Engineer: The target is a DUF4325 domain-containing protein from Methylacidimicrobium: MTHEFFMKELFGCFLADGDQANAFRFNEVEAKTSLGSLIVFDFEGVTNMTESFSNALFGNLAEDHPFDLIDRVRFKNCSPLIRGFLVSAVSHGIERGKRLARSE

The starting nanobody, numbered sequentially, is: EVQLVESGGGLVQPGGSLRLSCAASGGTISSGIIGWFRQAPGKEREFVAAIIVSRGRTAYADSVKGRFTISADNSKNTAYLQMNSLKPEDTAVYYCAKFGTNLFDDWGQGTLVTVSS

Analyst: All binding effects here are estimated from computed structures, and none has been tested experimentally.

Engineer: What happens with R55S and L103M?

Analyst: The modelled interaction gets weaker. In the parent, R55 in CDR2 rests against target K98, while L103 in CDR3 touches target F75 and pairs with its backbone. The mutant has no reliable pose, so the cause is unclear.

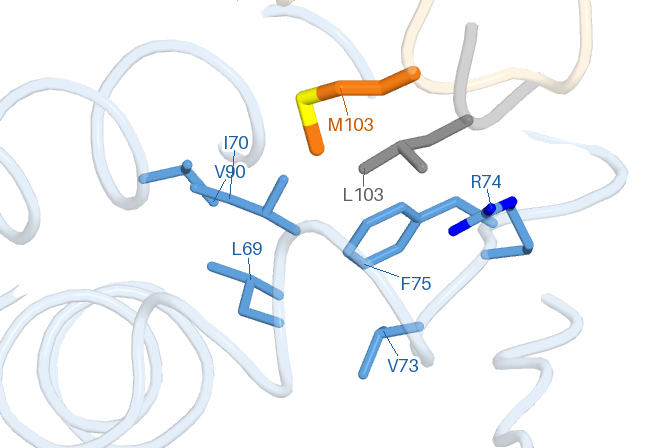
L103M near target L69, V73 and F75, with the old side chain gray, the new one orange and target residues blue. The close-ups each come from a single predicted structure, whose polar contacts are dashed; a bond that most other predictions lack is treated as absent in the text.

Engineer: And L103V with F104H?

Analyst: Computed binding goes down, with no dependable placement. The parent's F104 lies against target F75, C78, R83 and L86. A more polar histidine and a shorter valine may fill this largely hydrophobic surface less well.

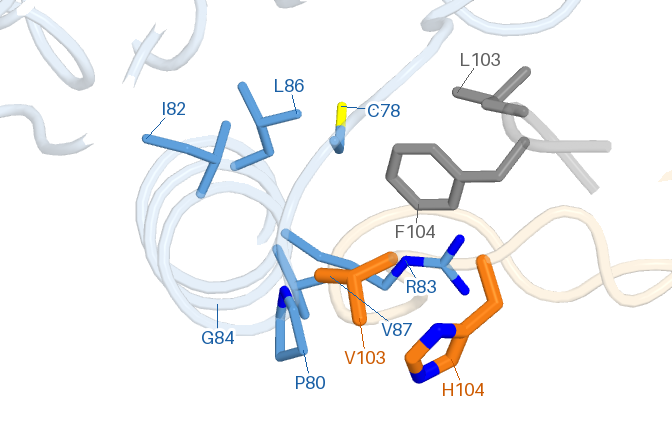
L103V and F104H near target C78, R83 and L86, overlaid on the parent's pose.

Engineer: What about F99I with L103V?

Analyst: This is predicted to weaken binding. F99 in CDR3 normally covers target L69, F75 and V90. Both replacements are smaller and branch near the backbone, which might spoil the fit, but the pose is uncertain.

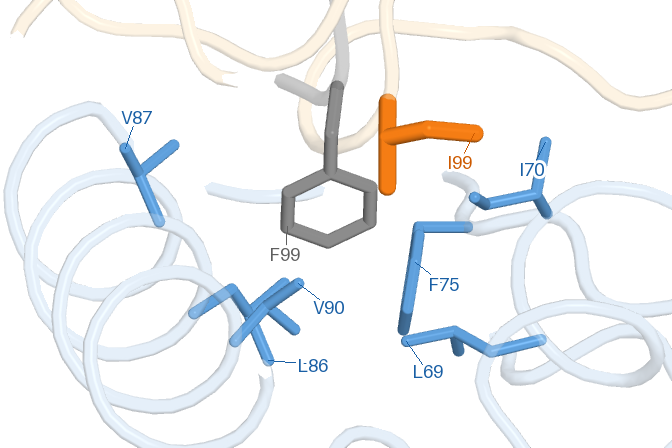
F99I beside target L69, F75 and V90.

Engineer: Suppose we combine G35M and F99Y.

Analyst: The mutant is much less likely to bind, by the model. G35 in CDR1 only grazes target I70. Methionine adds bulk there, and tyrosine brings a hydroxyl toward a greasy patch. Without a trustworthy pose, either remains a suspect.

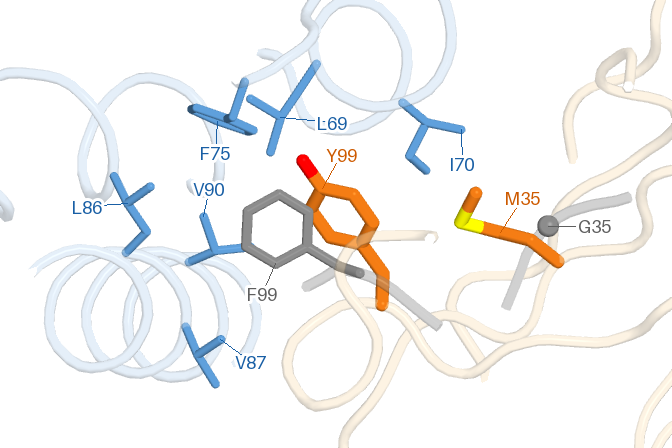
F99Y and G35M with target L69, I70 and V90.

Engineer: How about I33V, F99L, G100L and N102T?

Analyst: The modelled interaction gets much stronger, and this becomes the parent. L99 trades target F75 for I70 and I94, keeping L69 and V90. L100 covers target V87 and V90, replacing glycine's backbone hydrogen bond to R83. T102 settles against target I70 and hydrogen-bonds to R74 through its own backbone. V33 keeps target I94 but releases P66 and I70, while L103 gains L69 and V73. Broader hydrophobic packing probably helps, though no single substitution can take the credit.

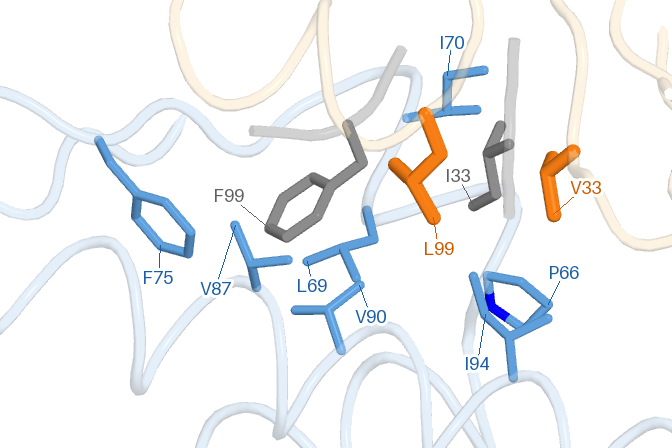
F99L and I33V among target L69, I70, V90 and I94.

Engineer: What do V33I, I34L, R57S and T102N do?

Analyst: Computed binding falls sharply. I33 regains target P66 and I70, and L34 makes no lasting contact. S57 in CDR2 only brushes target F67, where arginine packed. N102 hydrogen-bonds to the backbone of target I70 but gives up threonine's packing and its R74 bond. Those losses may outweigh the gains.

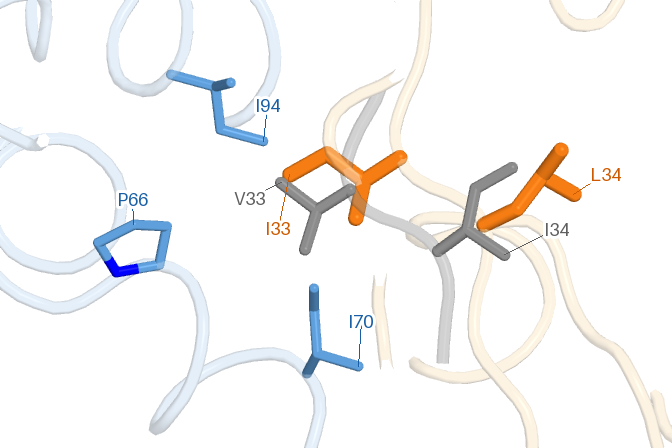
V33I and I34L near target P66, I70 and I94.

Engineer: And L99R with L103V?

Analyst: Predicted binding is far weaker, with no credible pose. Both parent leucines touch target L69 and V90, so arginine likely brings charge into a nonpolar area just as valine reduces its cover.

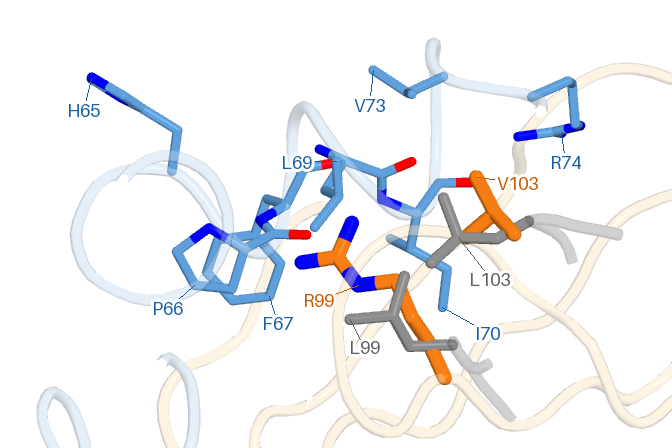
L99R and L103V near target L69, I70 and V73, overlaid on the parent's pose.

Engineer: What about S31N, A59Y, L103R and F104N?

Analyst: Binding becomes much less likely, by the model, and the placement is unresolved. S31 hardly meets the target, and A59 sits against target F67, where tyrosine might crowd. Polar replacements at 103 and 104 probably suit target F75 and its neighbours poorly.

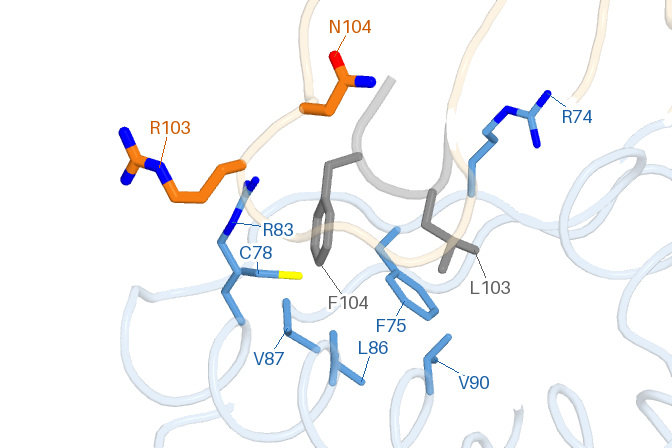
F104N and L103R near target F75, R83 and L86, overlaid on the parent's pose.

Engineer: How does A50N with T102A fare?

Analyst: The modelled interaction gets much weaker. N50 in CDR2 keeps target F67 and adds a hydrogen bond to D71. A102 retains the backbone bond to target R74 but loses I70, and binder I52 leaves target P66. The new bond apparently cannot repay the lost packing.

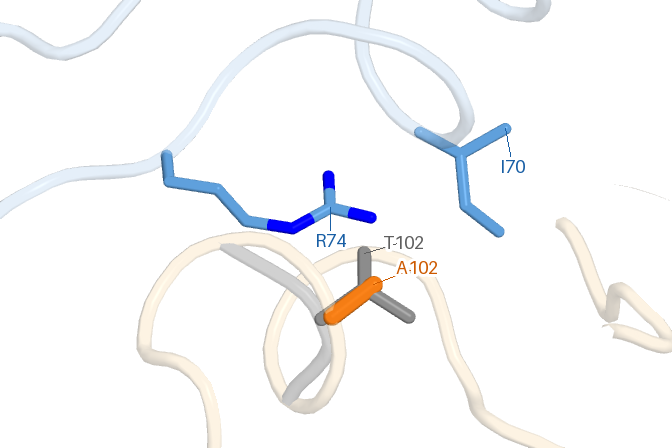
T102A beside target I70 and R74.

Engineer: And just R57S with T102N?

Analyst: Computed binding drops steeply, and the nanobody shifts. Binder A50, I52 and S57 all leave target F67, while framework F47 moves onto it. N102 again swaps threonine's contacts for a bond to the backbone of target I70. This pair is thus damaging even without substitutions at 33 and 34.

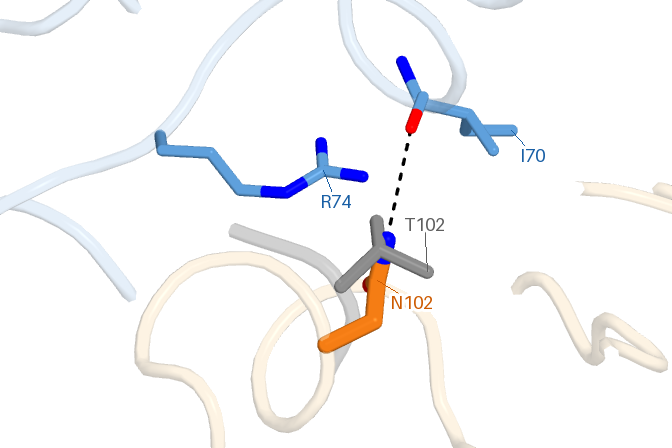
T102N beside target I70 and R74.

Engineer: What comes of I34L and R55Y?

Analyst: They are predicted to strengthen binding, and both carry forward. Position 34 still only skims target I70. Y55 keeps target K98 but loses arginine's contact with A101 and its bond to the G97 backbone. Removing a positive charge beside lysine could help, but the contacts don't explain the gain.

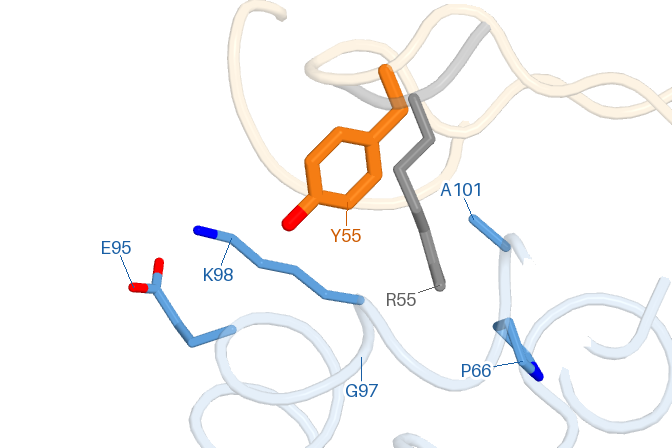
R55Y near target G97, K98 and A101.

Engineer: And V53P with D106E?

Analyst: Computed binding goes up, making this the parent. Position 53 in CDR2 has no stable target contact either way, and E106 in CDR3 preserves aspartate's salt bridge to target R83. Binder V33 gains target F67. Proline may stiffen the loop, or glutamate may reach more comfortably; the two aren't separated.

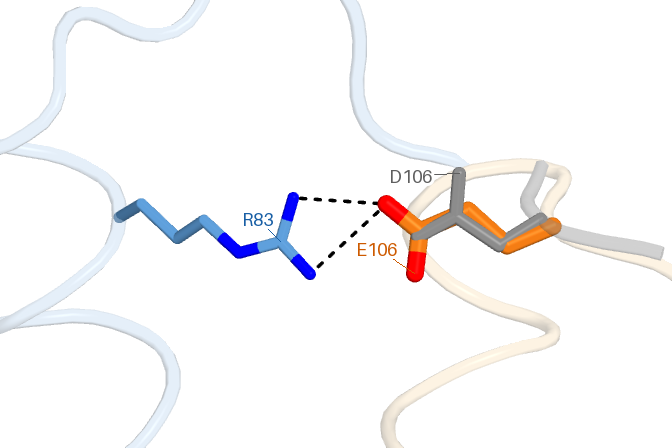
D106E with target R83.

Engineer: What about L99R, L100N, L103F and F104M?

Analyst: These are predicted to weaken binding greatly, and the pose moves. R99 bonds to the backbone of target V73 but sits near the like charge of R74. N100 scarcely reaches the target, F103 touches F75 without the backbone pairing, and M104 disengages. T102 also loses its hold, so much of CDR3's hydrophobic grip is gone.

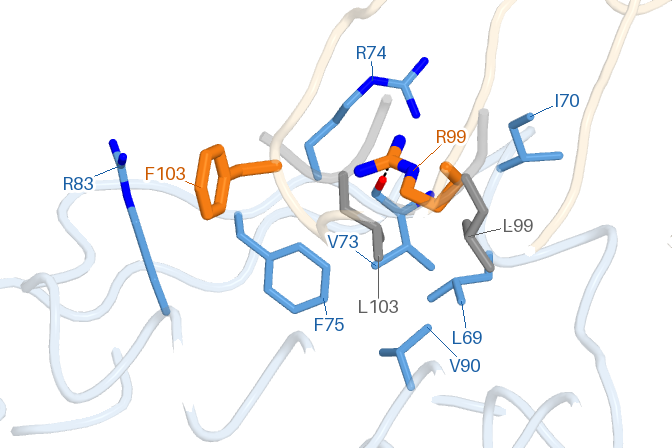
L99R and L103F near target V73, R74 and F75.

Engineer: How about G32H, Y55R, R57S and E106D?

Analyst: Computed binding is about unchanged, so the parent stays. H32 loses a faint touch on target I94, and V33 leaves F67. R55 meets target A101, as tyrosine does in this parent, S57 holds F67, and D106 keeps the R83 salt bridge. Tolerating R57S here points toward T102N as the earlier problem, although the background differs.

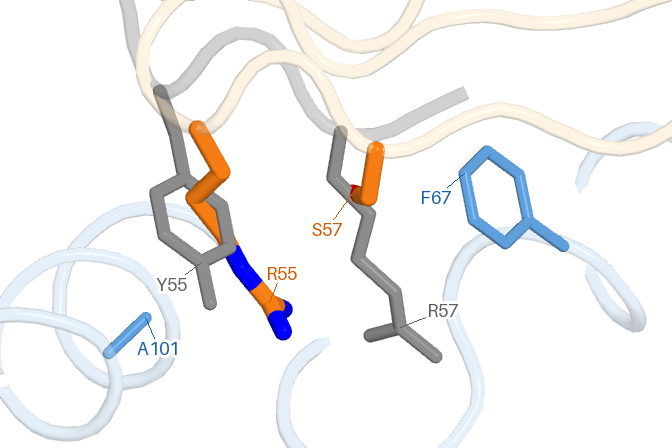
Y55R and R57S with target F67 and A101.

Engineer: And L99R, L100K, L103Y and F104Y?

Analyst: The mutant is far less likely to bind, by the model, and has no convincing pose. The parent's residues cover target L69, F75, V87 and V90, where added charges and hydroxyls would presumably be costly to bury.

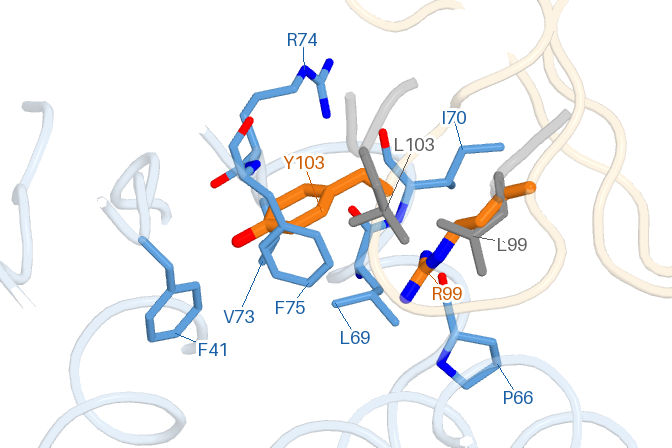
L99R and L103Y near target L69, I70 and F75, overlaid on the parent's pose.

Engineer: What do A59M and T102D give?

Analyst: A much weaker modelled interaction. M59 still meets target F67, but D102 loses both I70 and R74. Binder L99 also leaves target I94, and L103 leaves L69 and V73. Aspartate seems a poor neighbour for target I70, despite the arginine nearby.

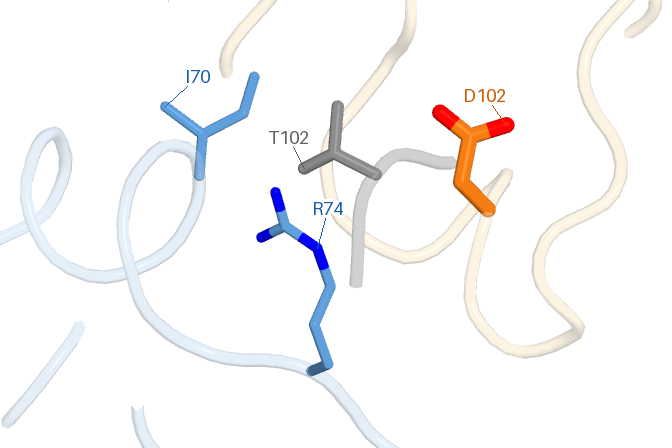
T102D beside target I70 and R74.

Engineer: What about R57H and L103F?

Analyst: Computed binding goes down substantially. H57 keeps target F67, and F103 keeps the F75 backbone pairing but loses V73. Binder L99 and L100 leave target V90, and F104 leaves V87. The larger ring may push its neighbours off the surface.

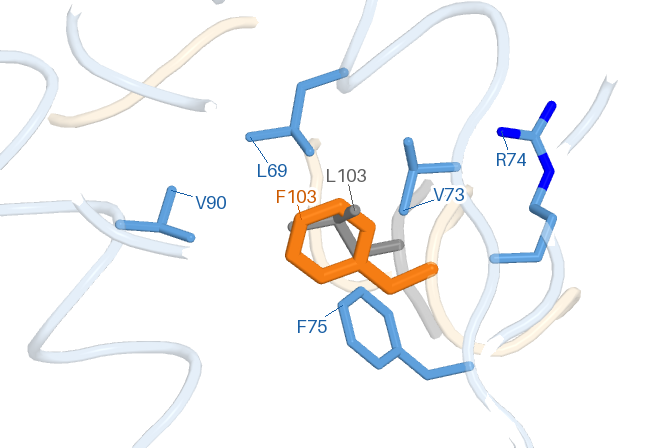
L103F among target L69, V73, F75 and V90.

Engineer: And I52P, L99E, T102S and E106D?

Analyst: Predicted binding weakens severely, leaving no reliable placement. Proline replaces a contact with target P66 and F67, glutamate puts charge by L69 and V90, and serine lacks threonine's methyl near I70. Any could contribute, while D106 has already appeared in a tolerated mutant.

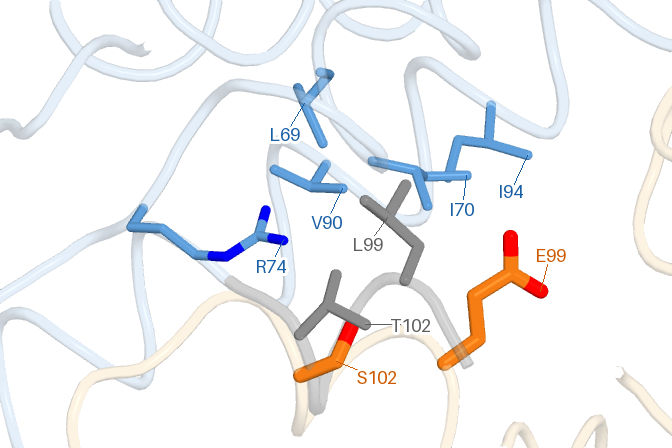
L99E and T102S near target L69, I70 and R74.

Engineer: What happens with L103R and F104P?

Analyst: The modelled interaction gets far weaker, and the binder repositions. R103 loses its packing and the backbone pairing with target F75. P104 touches target R74 instead of F75, R83, L86 and V87, and T102 loses its contacts. New contacts from binder F37 and Y55 apparently cannot compensate.

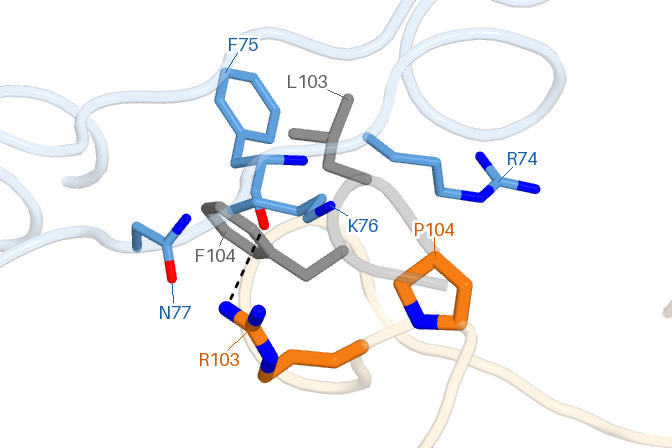
L103R and F104P near target R74 and F75, with the parent overlaid on the mutant's pose.

Engineer: Which design comes out best?

Analyst: The one carrying I33V, I34L, V53P, R55Y, F99L, G100L, N102T and D106E. Its modelled interface is confident, and its predicted binding is much stronger than the starting nanobody's.

Its sequence is: EVQLVESGGGLVQPGGSLRLSCAASGGTISSGVLGWFRQAPGKEREFVAAIIPSYGRTAYADSVKGRFTISADNSKNTAYLQMNSLKPEDTAVYYCAKLLTTLFDEWGQGTLVTVSS

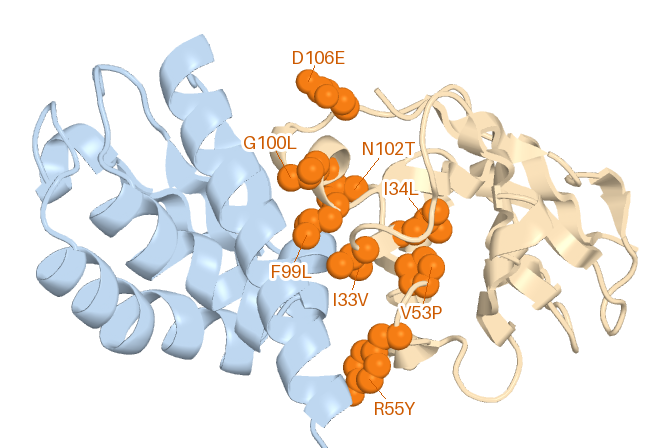
The final complex, with the target pale blue, the binder pale orange and side chains that differ from the start as orange spheres.

Engineer: What does this target want from a binder?

Analyst: The predictions favor a hydrophobic CDR3: leucines at 99, 100 and 103 and phenylalanine at 104, covering target L69, I70, F75, L86, V87, V90 and I94, with 103 pairing with the F75 backbone. They favor threonine at 102 against target I70, and an acidic residue at 106 facing R83. Binder V33, A50, I52 and A59 surround target F67, while framework F37 and F47 meet I70 and D71. Positions 55 and 57 appear more flexible in their requirements.

They disfavor charged or polar side chains in the CDR3 hydrophobic cluster, a ring at 103, and extra hydrogen bonds bought at the cost of packing. Because the substitutions come in groups, these preferences for individual positions remain inferences.